Biochemist: The target is a bacterial lineage-specific thermal regulator protein.

Target sequence: MATENLEKEMNRGFLQLVILIVLETPMYGYMMMKNMQEKGAVIEESTLYPLMRRLESQGLLTSRWDTSENKARKYYQITEEGKVVRDKLADIVRKQFMLVEKLKGGDIK

Starting nanobody, numbered sequentially: DVQLQASGGGSVQAGGSLRLSCVASQNISDVFLMGWYRQVPGSQRERVALIFGGITVAAGSVEGRFTISRDNAKNSIYLQMNNLKPEDSAVYYCRAIHGNDYWGQGTQVTVSS

Computed backbone of the complex, before any changes:
């Protein structure tokens, strides 16, 4: 309960990085949720779509419509600028992980 | 419409410095992604530096020499260019992305050996 709320707070920025990583390959929302779930990252639709729209408005994602299967599906993909941001954020996450390891006095639990 | 006005270009000898400025016609406080790009005739525009959420990234070719910064109070972003080389000669364009994609008109930088 309290741990679940804290986890959501810690994951907010991390989920944006995950989205940028996954969208190296163009995907629509359902594909993304399924792909992320298979890799152990579960995200609700109510969280995913607002994040994708925000990332698109910030220039980190682009989108296109595809109607080739009798349905209109909006595919998202990372932009070239998005790749720069993704790589920098990944480096920041790596450094944050290293800091946590340095500060721990004990073994992995 | 949103206008980006670039300035500060000019001619300088190798090893010199220039500071480019880009002033927006609208408040930029909510703009997440801004940057500087450059183009040599016959080539595609190349990314020089980006600024986003208080973070900056410079292209490898200019890392350590060029610094992007932003001043929201002046609706401006800047590119401080130090230790300039002839290969830095180009037209420099500022860019802002906030739903739409906005480009400045460019400012010429010429570095002589």
């Amino acid at each position: 309960m309290a741990t679940e709320n804290l986890e959501k707070e810690m994951n907010r920025g991390f989920l944006q990085l995950v989205i940028l990583i996954v969208l190296e390959t163009p995907m629509y929302g359902y594909m993304m949720m399924k792909n992320m779930q298979e890799k152990g990252a579960v995200i609700e639709e109510s969280t995913l779509y607002p994040l994708m729209r925000r990332l698109e408005s910030q220039g980190l994602l682009t989108s296109r419509w595809d109607t080739s299967e009798n349905k209109a599906r909006k595919y998202y993909q990372i932009t070239e600028e998005g790749k720069v941001v993704r790589d920098k954020l990944a480096d920041i996450v790596r450094k944050q992980f290293m800091l946590v390891e340095k500060l721990k006095g004990g073994d992995i639990k | 419409d949103v206008q980006l006005q670039a300035s500060g270009g000019g001619s300088v000898q190798a090893g010199g410095s220039l500071r480019l400025s880009c002033v927006a016609s609208q408040n930029i406080s909510d703009v997440f992604l801004m940057g500087w790009y450059r183009q040599v005739p016959g080539s595609q525009r190349e990314r020089v530096a980006l600024i986003f959420g208080g973070i900056t990234v410079a292209a490898g070719s200019v890392e350590g020499r060029f610094t992007i910064s932003r001043d929201n109070a002046k609706n401006s972003i800047y590119l401080q260019m130090n230790n300039l080389k002839p290969e830095d000669s180009a037209v420099y364009y500022c860019r802002a992305i906030h739903g739409n994609d906005y480009w400045g008109q460019g400012t010429q930088v010429t570095v002589s050996s």

Every structure and binding outcome here comes from prediction, not measurement.

What does F32W/F52L/I97G do to the nanobody?

Structural biologist: Predicted affinity falls sharply. In the parent, our best design so far, Phe32 rests against target Gln58 and Leu60, Phe52 against target Val85 and Lys88, and Ile97 against target Gly59. With all three resized, no reliable binding arrangement emerges, and no single replacement can be blamed.

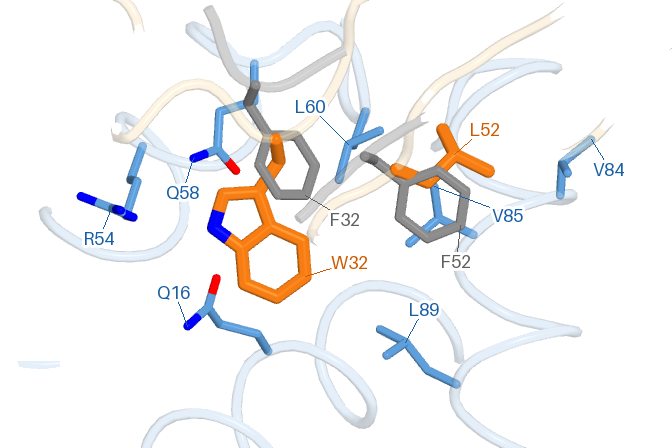
F32W/F52L near target Gln58, Leu60 and Val85, with old side chains gray, new ones orange and target residues blue. In every panel, a dashed line is a polar contact in that particular model; some don't hold up in repeat predictions, and the text doesn't count them.

Biochemist: What about L33Q/F52R/V57D?

Structural biologist: That is predicted to bind far more weakly. Binder Leu33, Phe52 and Val57 lie along a target helix, covering its Glu81, Val84, Val85 and Lys88. The variant cannot be placed with confidence, perhaps because polar side chains cover those valines poorly.

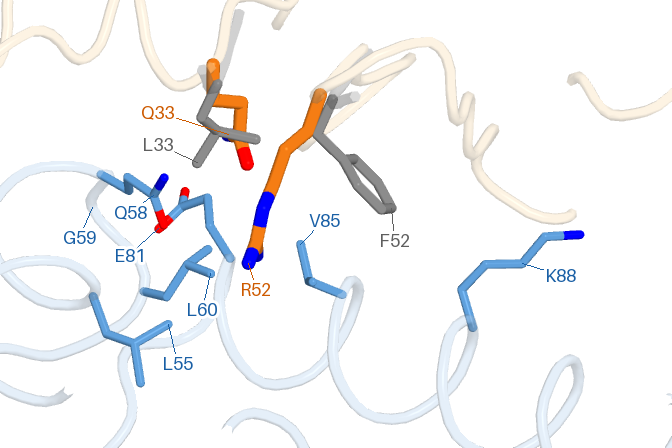
L33Q/F52R overlaid on the parent's pose, beside target Glu81, Val85 and Lys88.

Biochemist: And M34K/F52L?

Structural biologist: The modelled interface deteriorates. Binder residue 52 keeps target Val85 but trades Lys88 for Val84, which binder Leu50 stops touching. Neither methionine nor lysine at binder position 34 makes a lasting contact.

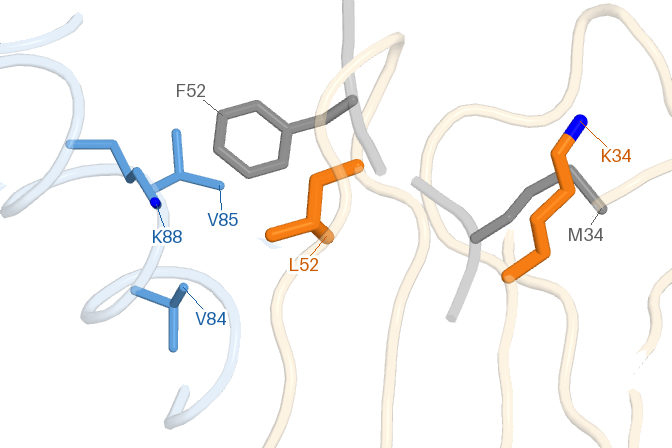
M34K/F52L with target Val84, Val85 and Lys88.

Biochemist: How does V31D/F52H fare?

Structural biologist: It is predicted to be tolerated, with little change, so the parent stays. Where binder Val31 had no regular partner, Asp31 forms a salt bridge with target Arg54 and a hydrogen bond to target Gln58. Binder residue 52 leaves target Val85 and Lys88 for Gln58 and Leu60, hydrogen-bonding to the glutamine. Binder Phe32 loses those last two partners, so gains and losses may cancel.

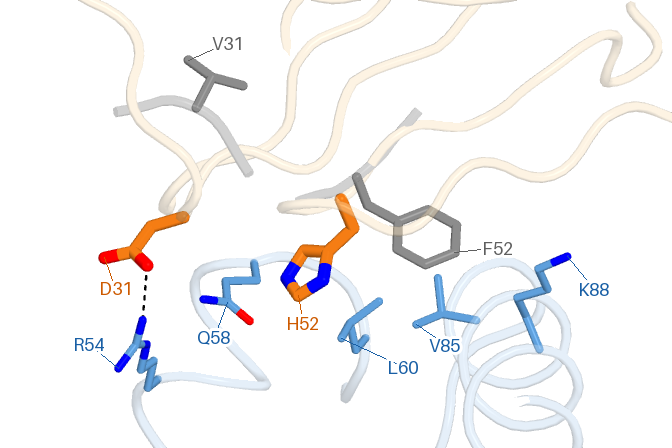
V31D/F52H with target Arg54, Gln58, Leu60 and Val85.

Biochemist: What happens with L50N/F52N?

Structural biologist: Predicted affinity drops steeply. Binder Leu50 sat against target Glu81 and Val84, with binder Phe52 on target Val85 and Lys88. No convincing complex remains, plausibly because two small amides offer too little nonpolar surface.

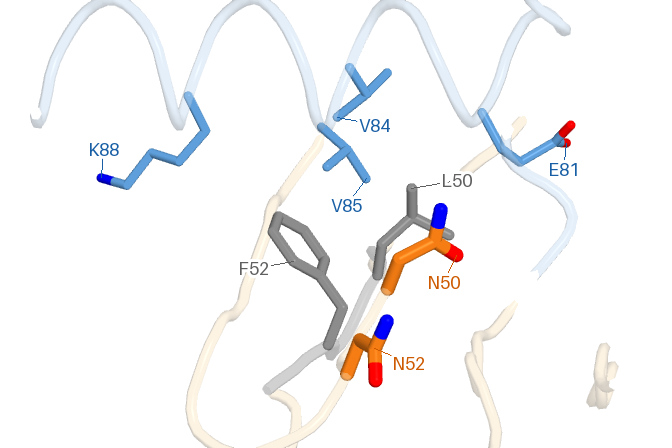
L50N/F52N overlaid on the parent's pose, beside target Glu81, Val84, Val85 and Lys88.

Biochemist: And the larger side chains of L50Y/I97W?

Structural biologist: They are predicted to be severely damaging. The rings may not fit where binder Leu50 met the target helix and binder Ile97 met target Gly59, but the variant's placement is too uncertain to tell.

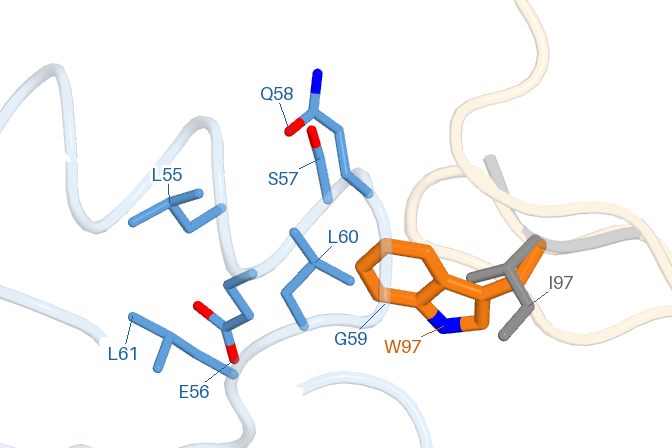
I97W overlaid on the parent's pose, near target Ser57, Gln58 and Gly59.

Biochemist: What comes of V31D/M34K/H98W?

Structural biologist: It is predicted to bind much more tightly and becomes the parent. Binder Asp31 again pairs with target Arg54 and makes a backbone hydrogen bond with target Gln58. Binder His98 only grazed target Ser57, whereas Trp98 lies across target Arg54, Ser57 and Gln58. Binder Lys34 still has no stable partner. Binder Leu33 takes over target Gln58 and Leu60 from binder Phe32, and binder Phe52 loses target Lys88. The charge pair and broad indole ring probably help, though this round isolates neither.

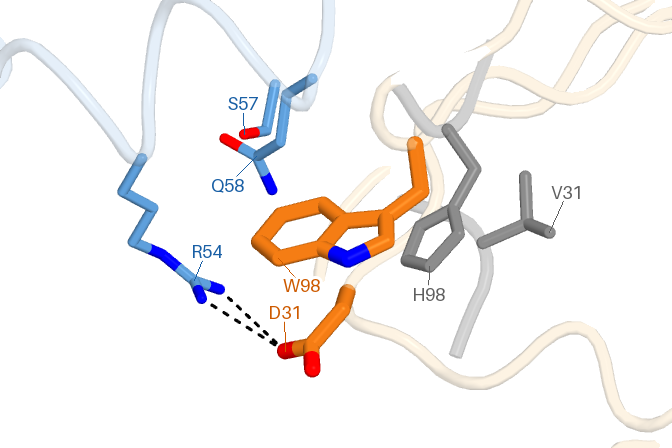
V31D/H98W with target Arg54, Ser57 and Gln58.

Biochemist: On that parent, what does F52Y/V57T/R95I do?

Structural biologist: The modelled interface deteriorates badly, leaving no dependable pose. Binder Arg95 had a salt bridge with target Glu81, which isoleucine cannot make. The other replacements add hydroxyls where the binder covered target Val84 and Val85, possibly a further cost.

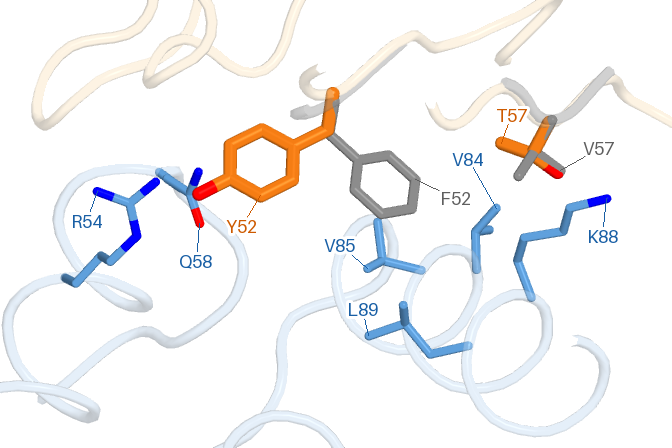
F52Y/V57T overlaid on the parent's pose, beside target Val84, Val85 and Lys88.

Biochemist: How about D31Y/L33E/V57I?

Structural biologist: Much weaker binding is predicted, and the new contacts are unclear. Binder position 31 loses the charge that paired with target Arg54, and binder Glu33 would sit near target Glu81, inviting repulsion. The milder change at binder position 57 cannot be judged separately.

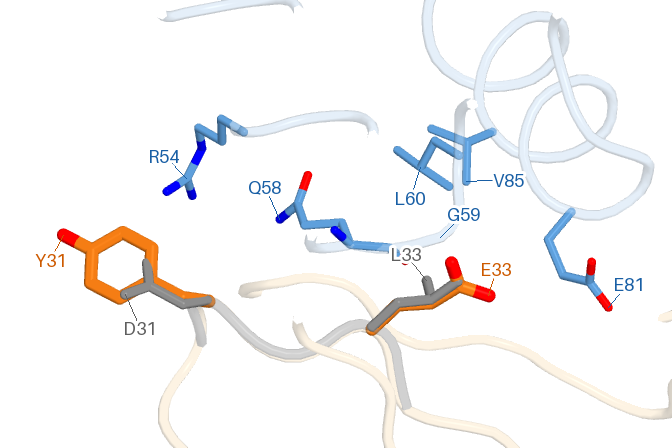
D31Y/L33E overlaid on the parent's pose, beside target Arg54, Gln58 and Glu81.

Biochemist: And D30S/L50V/G99V?

Structural biologist: Predicted affinity falls a long way, with no settled arrangement. Binder Asp30 only brushed target Gln58, but binder Gly99 shared a backbone-to-backbone hydrogen bond with target Ser57. A branched valine might distort that geometry, while shortening binder Leu50 might loosen its fit against target Glu81 and Val84.

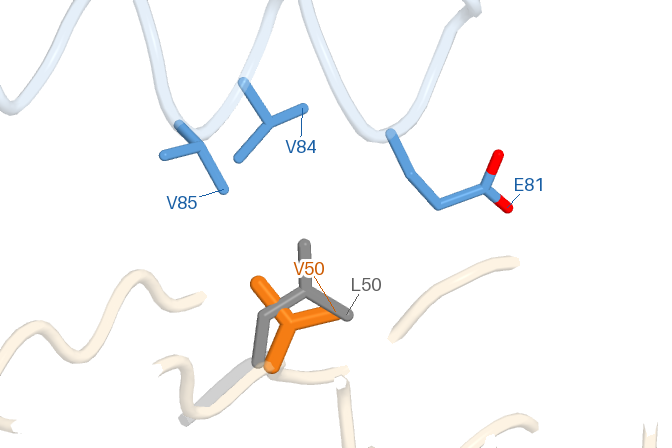
L50V with target Glu81, Val84 and Val85.

Biochemist: What does F52L/N100G give?

Structural biologist: The modelled interface improves, and both replacements carry forward. Binder residue 52 shifts from target Val85 to Gln58, binder Ile55 gains target Leu89, and binder Leu33 releases target Gln58 and Leu60. Binder position 100 has no consistent contact before or after, so the contacts do not fully explain the gain. F52L also appeared in two losing rounds, suggesting that either its context or Gly100 matters.

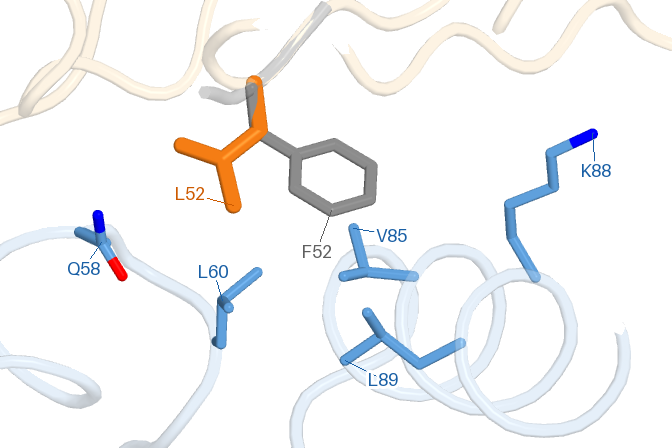
F52L with target Gln58, Leu60, Val85 and Leu89.

Biochemist: What follows from D31G/I55T/T56I?

Structural biologist: This variant is predicted to bind more weakly. Binder Gly31 keeps the backbone hydrogen bond with target Gln58, but the salt bridge is gone. Binder Ile55 nestled against target Lys88, Leu89 and Ile92, whereas Thr55 scarcely reaches the lysine. Binder position 56 stays marginal, so the lost charge and nonpolar packing are the likelier causes.

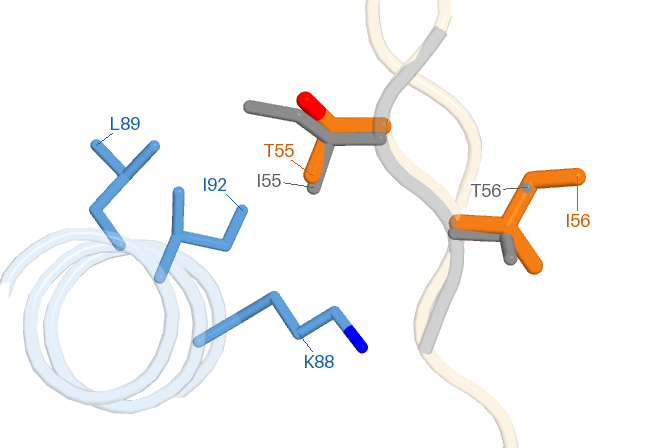
I55T/T56I with target Lys88, Leu89 and Ile92.

Biochemist: And D31K/R95Q/G99E?

Structural biologist: The combination is predicted to be very damaging. There is no trustworthy structure to inspect, but binder Lys31 could repel target Arg54, binder Gln95 lacks the charge that matched target Glu81, and binder Glu99 may disturb the backbone bond to target Ser57.

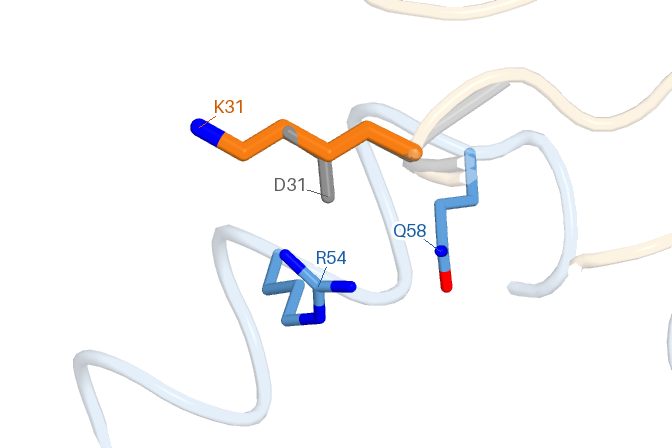
D31K overlaid on the parent's pose, beside target Arg54 and Gln58.

Biochemist: How does D31M/L50V compare?

Structural biologist: Predicted affinity is far lower, and the binder's position becomes uncertain. Methionine cannot form the salt bridge with target Arg54, and valine probably reaches target Glu81 and Val84 less well than leucine.

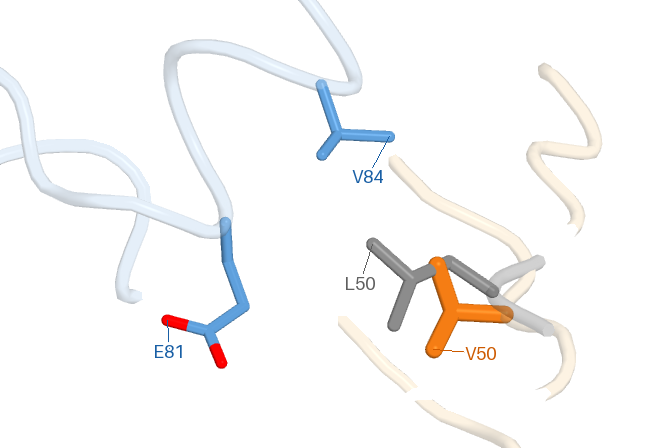
L50V overlaid on the parent's pose, beside target Glu81 and Val84.

Biochemist: What about D31Y/L33H?

Structural biologist: The modelled interface deteriorates greatly, with no clear binding mode. Target Arg54 again loses its acidic partner, and a polar ring replaces the binder leucine that leaned on target Glu81. Either could contribute.

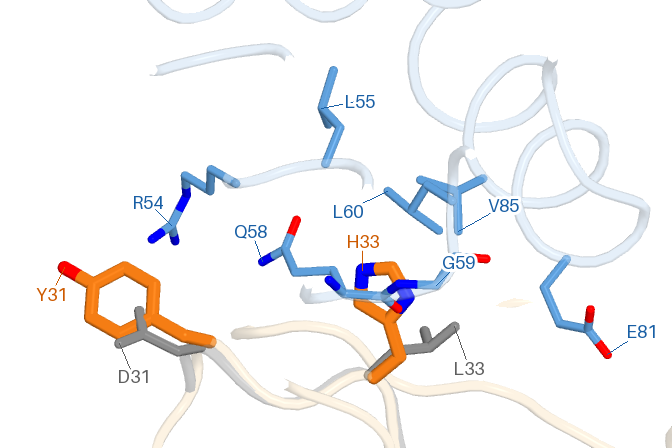
D31Y/L33H overlaid on the parent's pose, beside target Arg54, Gln58 and Glu81.

Biochemist: And R95K/W98Y?

Structural biologist: Predicted affinity falls, so the parent stays. Binder Lys95 is still positive, yet it loses the salt bridge with target Glu81, perhaps lacking arginine's reach and forked tip. Binder Tyr98 keeps target Ser57 and Gln58 but misses Arg54, which the larger tryptophan covered.

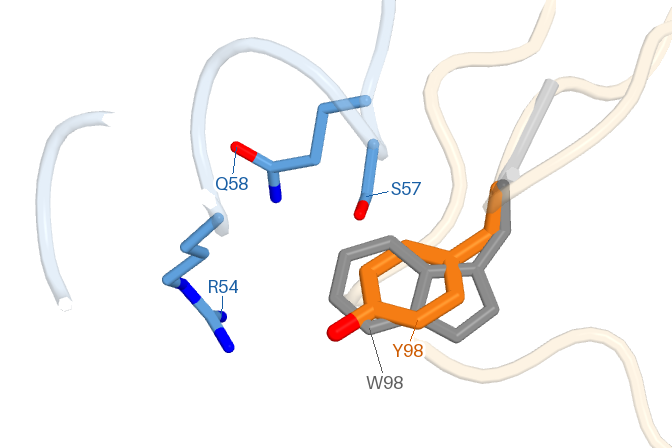
W98Y with target Arg54, Ser57 and Gln58.

Biochemist: Which design is best overall?

Structural biologist: The one carrying V31D/M34K/F52L/H98W/N100G. It has a confidently modelled interface and is predicted to bind much more tightly than the starting nanobody.

Its sequence: DVQLQASGGGSVQAGGSLRLSCVASQNISDDFLKGWYRQVPGSQRERVALILGGITVAAGSVEGRFTISRDNAKNSIYLQMNNLKPEDSAVYYCRAIWGGDYWGQGTQVTVSS

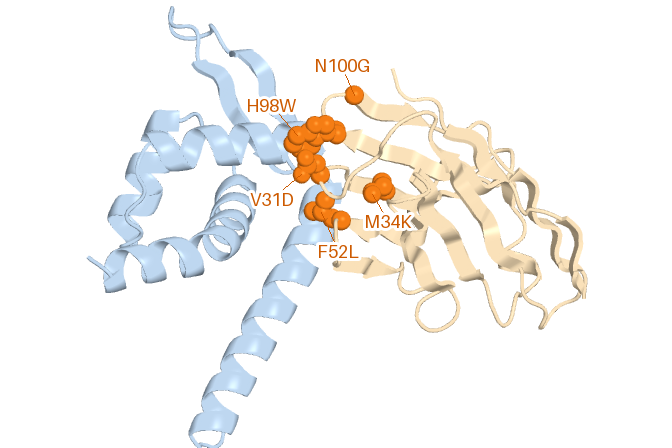
The final complex, with the target pale blue, the binder pale orange and side chains that differ from the start as orange spheres.

Biochemist: So what does this target want from a binder?

Structural biologist: Around target Arg54, Ser57 and Gln58, the predictions favor a binder with aspartate at 31 for the salt bridge, tryptophan at 98 for broad coverage, and glycine at 99 for the backbone hydrogen bond. Binder Leu52 and Ile97 add packing against target Gln58.

Along the target helix from Glu81 to Ile92, they favor polar partners for the glutamate and aliphatic side chains for packing. Binder Arg47 and Arg95 form salt bridges with target Glu81, and binder Tyr37 hydrogen-bonds to it, although positions 37 and 47 are never varied. Binder Leu33, Leu50, Ile55 and Val57 cover the helix face.

The predictions argue against removing binder Asp31 or Arg95, making those aliphatic positions polar, resizing Leu50 or Ile97, shrinking Trp98, or giving Gly99 a side chain. Every round changes several residues together, so each of these preferences is an inference.